Changing a Nanobody Against an Apea-like HEPN Domain Protein

The target is the Apea-like HEPN domain-containing protein from Cyanobacteriota, and the binder is a nanobody.

Target sequence: MFLVQDSSLSRENRIKQFLTEEPSLSALLSVIHFEWTLRRAIIAIGTSPNVLVRAKLKNCHGLDKYKDVWKDEVFPNVQLRLPEVVQNWDGLGRAFRLRHRLVHGATSCEPGYARERVDWAIDAANDVRAICIDKNINLDARLPVRRNAKS

Starting nanobody, the first reference: DVQLVESGGGSVQAGGSLRLSCAASGKTYSINGMGWFRQAPGKEREGVAAGLVLFGRTYYADSVKGRFTVSLDNAENTVYLQMNSLKPEDTALYYCAAFKPATLDMLNPSGVDYWGQGTQVTVSS

This is the structural model for those sequences.
């Protein structure tokens, strides 16, 4: 398990360290890293109070649900859909499908196959971080807090 | 991985203009930002201007604000630096830079992942 308090670069380096000996673990961790990055970005840039954004994310699994939450919470503030932010959307999708297969019974994968998908997931996390940089938000730091703006 | 090739440097009189170009090739989909740095003889390399890929935010050193404009052409994987109202103190070797990932301080050379070989800009009085 990688350390969440570490910088994004430190977490990415640890994930890549598994590629030679534990390619399946590296692939699983790369998608977890992307999901962690994406969830923090949605909370940071989102429209609703943080509590409501977290509630929307609580049972959010898979890219289709993430696209829906991004459209609701982030699109109003950035005018870009999630597939427009992630430069290699198809590669990210392949990384998610590999994670799914590994969770549901595949015992291993070829290291080269895993490496591609790890790279795509890490690149996608970096794309999400770049839009946060555009908004002057550091995802490795404490996120801004929004409370109910109106009732 | 990523190769950066600068062009457009040269000599110009003070008050003149130059336009620098830098084309990226290789695994360009992994780049999150591009920009320009410069190094005058006997000085440290310093950030001049940078921008995020796919986003509109740009960054400028105070010494060049209002005179220089950075722009990115994502379709061509190319960053440009339009340099107007050039001064002798702008004389330097100008380097193209690419970021993977982008950083909050896009003018800090420590955050750069790929460097070009540089193009000379000389401004005479």

Both the structures and the shifts in binding described here are computed, not measured at the bench; residues are numbered sequentially along each chain.

Mutant 1. The change is Leu52 to Phe, in the nanobody's second binding loop. In the reference, Leu52 rests against the target's Ile133 and Asp134. Where does this mutant land relative to the reference?
Prediction: Below it, by a plain margin, so the reference stays as it is. Phe52 still meets Ile133 and Asp134 and adds Ala130, but the binder's Asn32 loses its contact with the target's Asn126. A likely reason is that the larger ring crowds its surroundings.

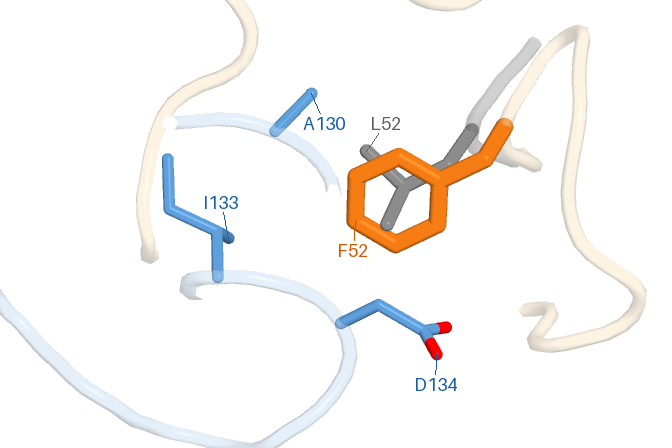
Close-up of Leu52 to Phe with the target's Ala130, Ile133 and Asp134; the old side chain is gray, the new one orange and the target's residues blue. Dashes in these pictures mark polar contacts in a single prediction; the text goes by what most predictions agree on, which may be fewer bonds.

Mutant 2. The change is Leu54 to Ile, also in the second loop. Leu54 lies against the target's Gln87. Kindly let me know what you would expect this change to do to the strength of binding, if anything.
Prediction: Probably nothing; the reference is kept. Ile54 touches Gln87 just as Leu54 did, and the binder's Phe55 picks up a contact with the target's Val85. Leucine and isoleucine are similar in size and equally greasy, which probably explains the small effect.

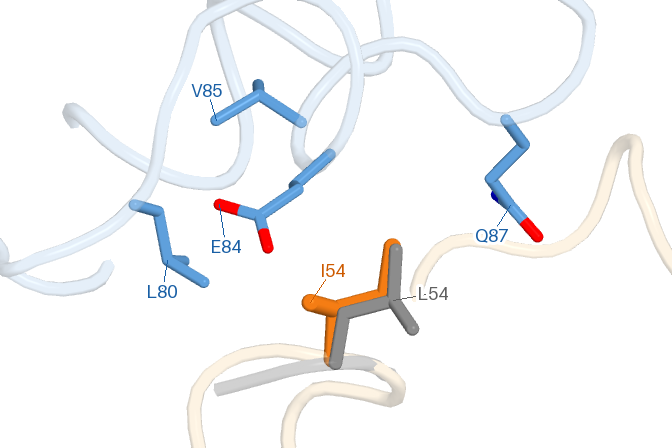
Close-up of Leu54 to Ile with the target's Leu80, Glu84, Val85 and Gln87.

Mutant 3. The change is Leu52 to Asn, which puts a polar side chain where Leu52 meets the target's Ile133 and Asp134. If you have time, could you check for me whether it gives the target a stronger partner than the reference?
Prediction: No, a much weaker one, and the reference stands. The modelled complex is too uncertain for any new contacts to be read from it. The likely reason is that asparagine is a poor substitute for a greasy side chain beside Ile133.

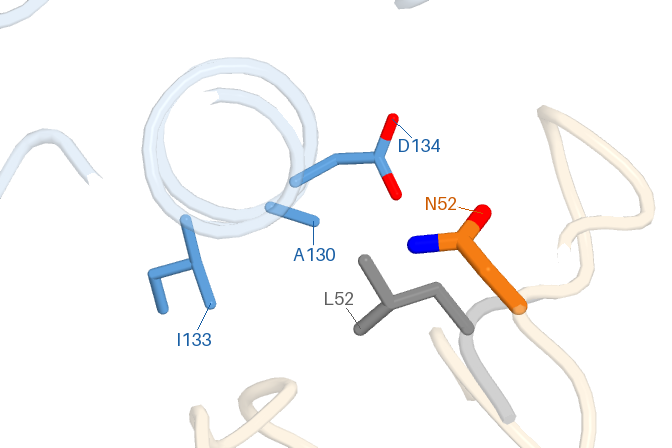
Close-up of Leu52 to Asn with the target's Ala130, Ile133 and Asp134.

Mutant 4. The change is Tyr29 to Met, in the first binding loop. Tyr29 uses its backbone to hydrogen-bond with the target's Gln87. Where does this mutant land relative to the reference?
Prediction: Above it, by a plain margin, so Met29 is carried forward into a new reference. The backbone hydrogen bond remains, and the methionine side chain now lies against Gln87 and Asn88 of the target. The added side-chain contact probably accounts for the gain.

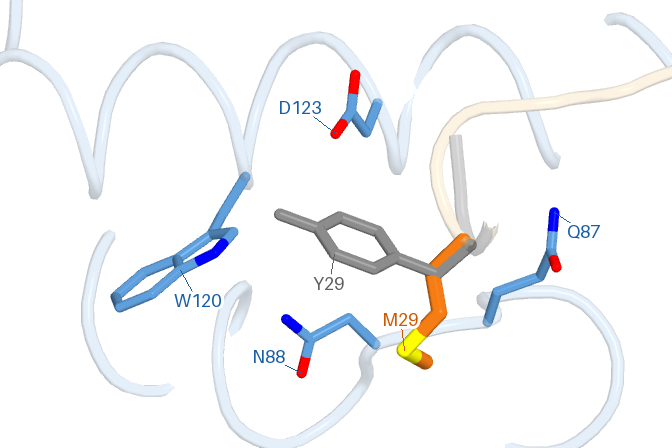
Close-up of Tyr29 to Met with the target's Gln87, Asn88, Trp120 and Asp123.

Mutant 5. The change is Asn32 to Leu, in the first loop. Asn32 touches the target's Asn126 and Ala130 and hydrogen-bonds to Asp127. Kindly let me know what you would expect this change to do to the strength of binding, if anything.
Prediction: Probably weaken it, and by a lot; the reference is unchanged. The model settles on no dependable arrangement of the two proteins. Leucine's side chain cannot hydrogen-bond, so losing the polar partner for Asp127 is a likely cause.

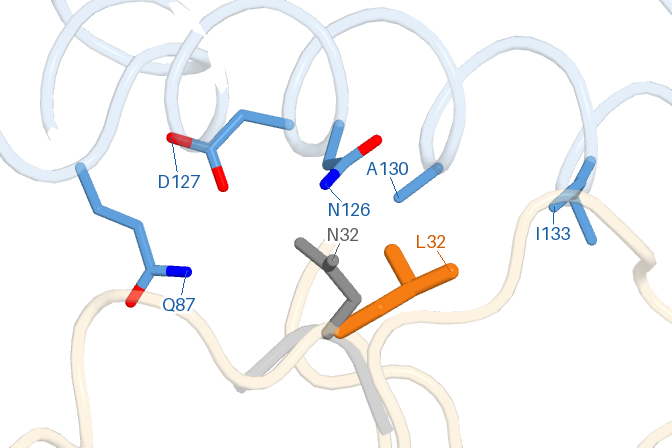
Close-up of Asn32 to Leu, with the mutant laid onto the reference's pose and the target's Gln87, Asn126, Asp127, Ala130 and Ile133 drawn.

Mutant 6. The change is Arg57 to Gln, in the second loop. The Arg57 side chain hydrogen-bonds to the backbone of the target's Ile133 and Asp134 and also lies against Asp134. If you have time, could you check for me whether this mutant gives the target a stronger partner than the reference?
Prediction: No, a weaker one, and the reference holds. Gln57 still touches Asp134, but both hydrogen bonds are gone. The shorter, uncharged side chain probably does not make up for them.

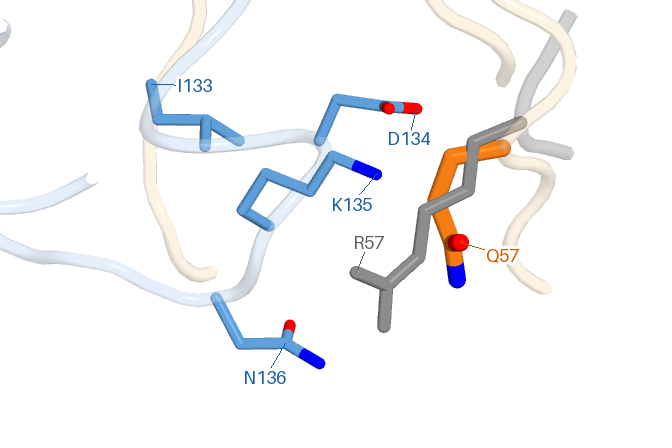
Close-up of Arg57 to Gln with the target's Ile133, Asp134, Lys135 and Asn136.

Mutant 7. The change is Leu52 to Tyr, a ring with a hydroxyl group, at the position that meets the target's Ile133 and Asp134. Where does it land relative to the reference?
Prediction: Far below it, so Leu52 stays. Tyr52 keeps both contacts, and the binder's Ala102 gains one with the target's Ala130. However, in the third loop Pro101 loses Asn126 and Leu104 loses Asn136. The bulkier side chain probably disturbs the fit around it.

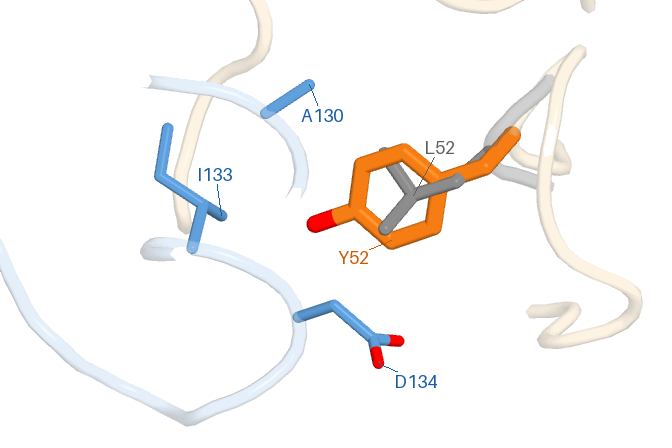
Close-up of Leu52 to Tyr with the target's Ala130, Ile133 and Asp134.

Mutant 8. The change is Ile31 to Gln, in the first loop. Ile31 contributes a backbone hydrogen bond to the target's Gln87. Kindly let me know what you would expect this change to do to the strength of binding, if anything.
Prediction: Probably weaken it severely; the reference remains. The model offers no reliable pose. The contacts alone do not explain this, since a glutamine backbone could in principle make the same bond.

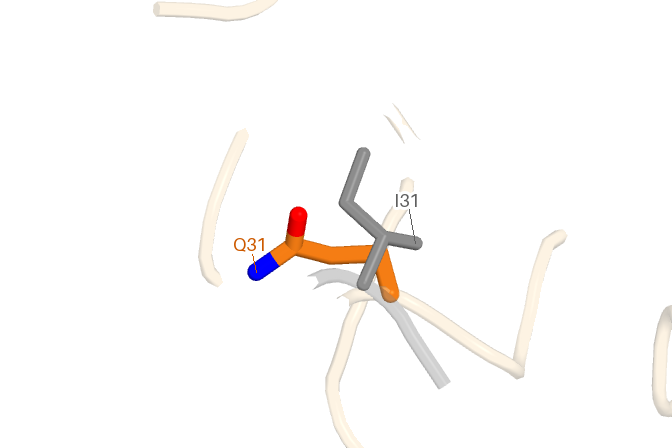
Close-up of Ile31 to Gln; no target residue is close enough to be drawn.

Mutant 9. The change is Leu104 to Phe, in the third binding loop. Leu104 sits against the target's Ile133, Asn136 and Asn138. If you have time, could you check for me whether this mutant gives the target a stronger partner than the reference?
Prediction: Yes, a stronger partner, by a plain margin, so Phe104 joins Met29 in the new reference. All three contacts are kept and the target's Ile137 is added. The larger greasy surface of phenylalanine is the likely reason.

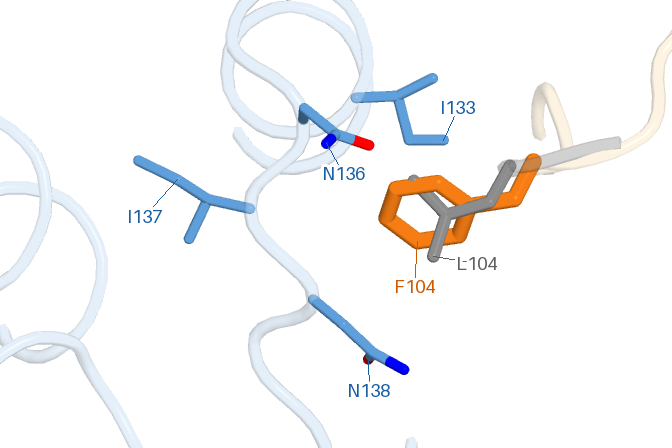
Close-up of Leu104 to Phe with the target's Ile133, Asn136, Ile137 and Asn138.

Mutant 10. The change is Phe55 to Tyr, in the second loop, which adds one hydroxyl group to the ring. Phe55 nestles against the target's Leu80, Ala130, Ile131 and Asp134. Where does this mutant land relative to the reference?
Prediction: On par, and Phe55 is kept. Tyr55 touches the same four residues. The shared aromatic ring probably does most of the work, with the hydroxyl making little difference.

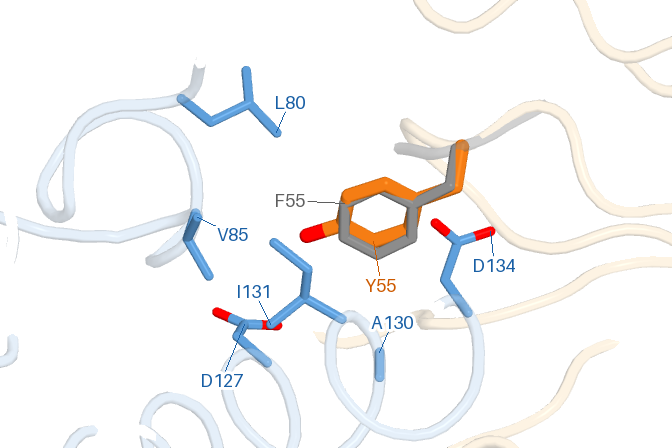
Close-up of Phe55 to Tyr with the target's Leu80, Val85, Asp127, Ala130, Ile131 and Asp134.

Mutant 11. The change is Ala102 to Gly, in the third loop. Ala102 makes only marginal contact with the target's Ile133. Kindly let me know what you would expect this change to do to the strength of binding, if anything.
Prediction: Probably weaken it greatly; the reference is retained. No trustworthy pose emerges. So slight a contact cannot explain so large a loss, but glycine makes a backbone more flexible, and a looser loop is one possible cause.

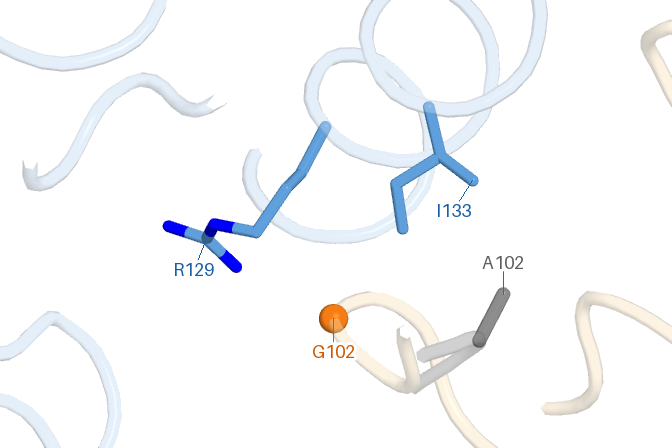
Close-up of Ala102 to Gly, with the mutant laid onto the reference's pose and the target's Arg129 and Ile133 drawn.

Mutant 12. The change is Leu54 to Arg, in the second loop. Leu54 now lies against the target's Val85 and Gln87. If you have time, could you check for me whether this mutant gives the target a stronger partner than the reference?
Prediction: Yes, a stronger one, by a plain margin, so the reference now carries Met29, Phe104 and Arg54. The Arg54 side chain hydrogen-bonds to the backbone of Val85, rests on Gln87 and forms a salt bridge with the target's Asp127. Nearby, Gly56 and Arg57 each gain a backbone hydrogen bond to Asp134, and Arg57 gains contact with Ile133 while its side chain gives up its bond to the backbone of Asp134. Opposite charges meeting at Asp127 probably help most.

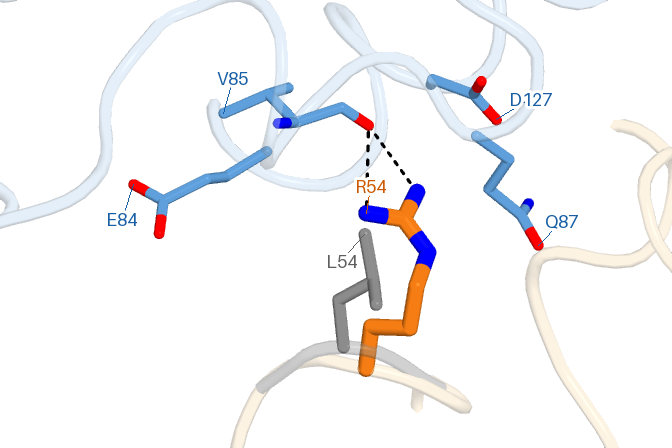
Close-up of Leu54 to Arg with the target's Glu84, Val85, Gln87 and Asp127.

Mutant 13. The change is Arg57 to Trp. The Arg57 side chain hydrogen-bonds to the backbone of the target's Ile133 and to Asn136, and lies against Ile133 and Asp134; its backbone also bonds to Asp134. Where does this mutant land relative to the reference?
Prediction: Far below it, and Arg57 stays. The model gives no pose worth reading for contacts. Tryptophan is bulky and rigid, so it probably fits poorly where the flexible arginine lay.

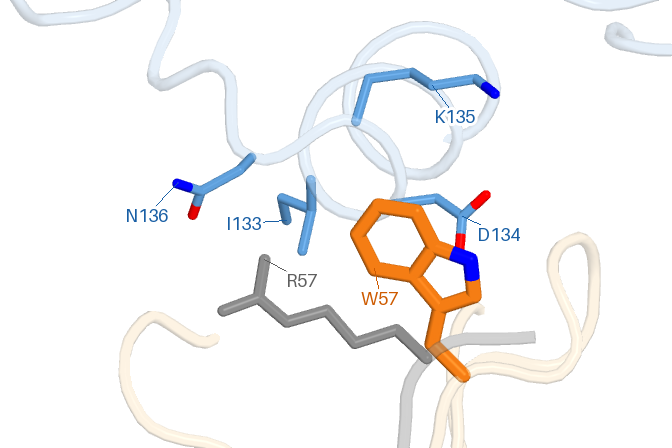
Close-up of Arg57 to Trp, with the mutant laid onto the reference's pose and the target's Ile133, Asp134, Lys135 and Asn136 drawn.

Mutant 14. The change is Ser30 to Tyr, in the first loop. Ser30 only grazes the target's Asp123. Kindly let me know what you would expect this change to do to the strength of binding, if anything.
Prediction: Probably weaken it, by a plain margin; the reference is unaltered. Tyr30 settles against Asp123, Leu52 gains Ile133 and Arg57 gains Asn136. In exchange, Met29 loses Asn88 and Ile31 loses its backbone hydrogen bond to Gln87. The large ring probably displaces its neighbors in the loop.

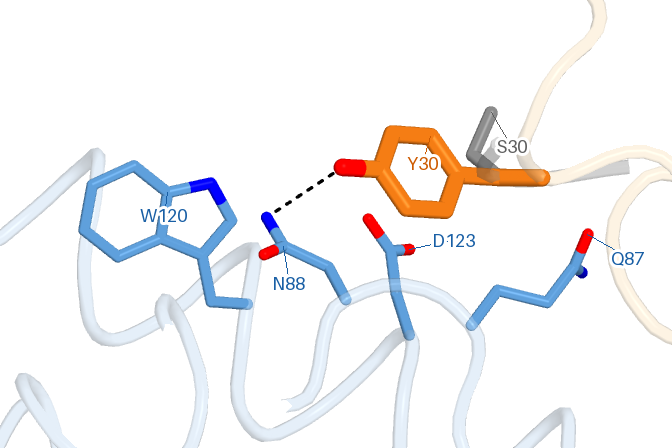
Close-up of Ser30 to Tyr with the target's Gln87, Asn88, Trp120 and Asp123.

Mutant 15. The change is Leu52 to Tyr again, now alongside Met29, Phe104 and Arg54. In this reference Leu52 touches only the target's Asp134. If you have time, could you check for me whether this mutant gives the target a stronger partner than the reference?
Prediction: No, a far weaker one, so Leu52 remains. Tyr52 reaches Asp134 and Ala130, yet Gly56 and Arg57 lose their backbone hydrogen bonds to Asp134, and Arg57 loses contact with Ile133. The Arg57 side chain does regain a bond to the backbone of Asp134. Tyrosine's bulk again seems the likeliest culprit.

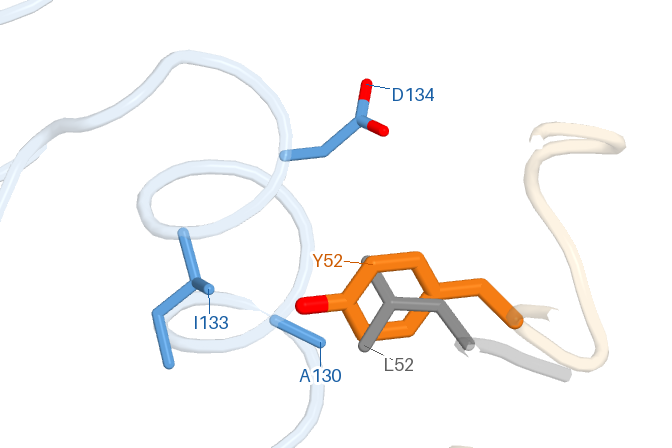
Close-up of Leu52 to Tyr in the later reference with the target's Ala130, Ile133 and Asp134.

Mutant 16. The change is Met29 to Tyr, which restores the starting residue in the newer surroundings. Met29 has its backbone hydrogen bond to the target's Gln87 and side-chain contact with Gln87 and Asn88. Where does this mutant land relative to the reference?
Prediction: On par, and Met29 is kept. Tyr29 retains the backbone bond and the contact with Asn88 but not the side-chain contact with Gln87. Both side chains can evidently cover Asn88 here, which may be why they come out even.

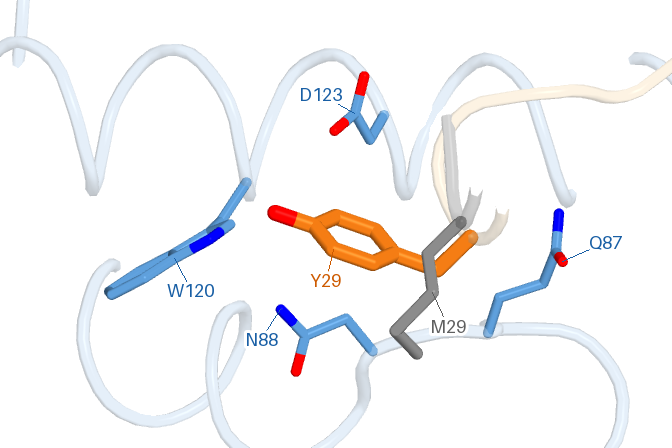
Close-up of Met29 to Tyr with the target's Gln87, Asn88, Trp120 and Asp123.

Mutant 17. The change is Arg57 to Leu, which removes the charge and the side chain's hydrogen bonds to Asn136 and the backbone of Ile133. Kindly let me know what you would expect this change to do to the strength of binding, if anything.
Prediction: Probably nothing; the reference keeps Arg57. Leu57 still lies against Ile133 and Asp134 and holds the backbone bond to Asp134. Gly56 loses its own bond there, while Pro101 gains the target's Leu9. Greasy contact with Ile133 probably offsets the lost polar bonds.

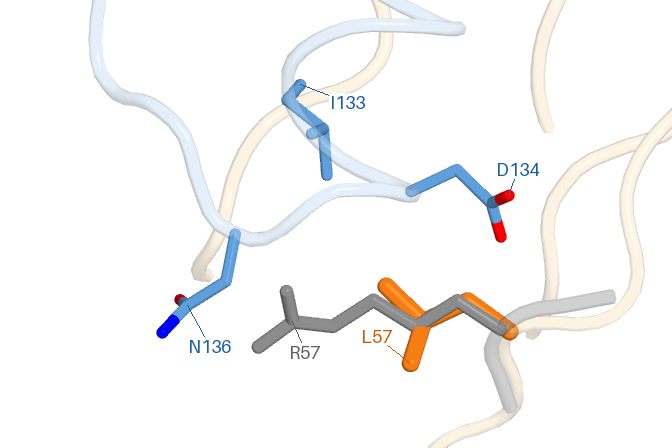
Close-up of Arg57 to Leu with the target's Ile133, Asp134 and Asn136.

Mutant 18. The change is Thr103 to Asn, in the third loop. Thr103 has only a faint contact with the target's Ile133. If you have time, could you check for me whether this mutant gives the target a stronger partner than the reference?
Prediction: No, an equivalent one, and Thr103 stays. Asn103 has the same faint contact, so there is little at this position for the swap to alter.

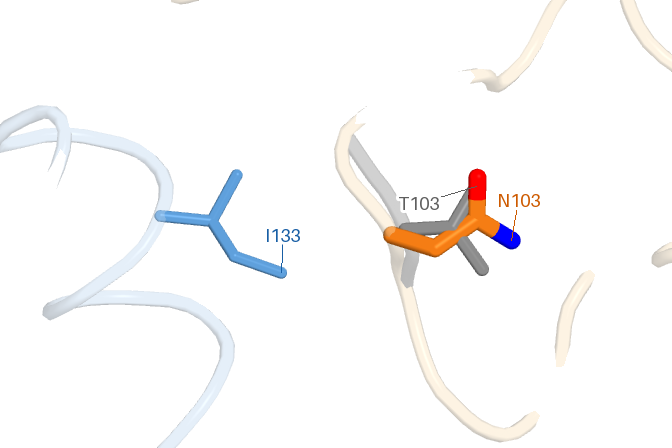
Close-up of Thr103 to Asn with the target's Ile133.

The overall best is therefore the reference with Met29, Arg54 and Phe104, predicted to bind far more strongly than the starting nanobody.

Final nanobody: DVQLVESGGGSVQAGGSLRLSCAASGKTMSINGMGWFRQAPGKEREGVAAGLVRFGRTYYADSVKGRFTVSLDNAENTVYLQMNSLKPEDTALYYCAAFKPATFDMLNPSGVDYWGQGTQVTVSS

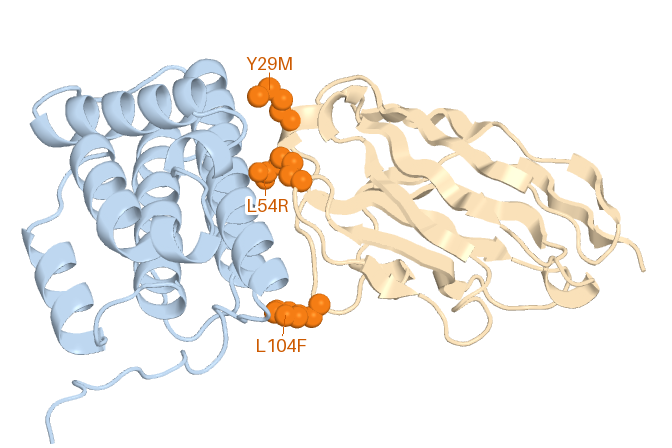
The whole final complex, with the target pale blue, the binder pale orange and the side chains that differ from the start shown as orange spheres.

What does this target want from a binder? The predictions favor a greasy patch flanked by polar and charged contacts. At position 104, phenylalanine is favored over leucine against Ile133, Asn136, Ile137 and Asn138. At 55, an aromatic ring suits the pocket formed by Leu80, Ala130, Ile131 and Asp134, with or without a hydroxyl. At 52, leucine is the best residue tried: asparagine, phenylalanine and tyrosine all fall below it, so both polarity and extra bulk look unwise.

Around Asp127, the predictions favor keeping Asn32 and placing arginine at 54, where isoleucine merely matches leucine. At 57, arginine or leucine serves in the final setting; tryptophan does badly there, and glutamine fell short in an earlier one. At 29, methionine helped early but only equals tyrosine later, so its advantage depends on the surroundings.

The loops themselves also deserve care. The predictions favor leaving Ser30, Ile31 and Ala102 alone, although the contacts do not fully explain why Ile31 and Ala102 matter so much. Position 103 seems tolerant, at least of asparagine. One untested concern remains: the binder's Lys100 sits near the target's Lys16, and two like charges so close are generally unfavorable.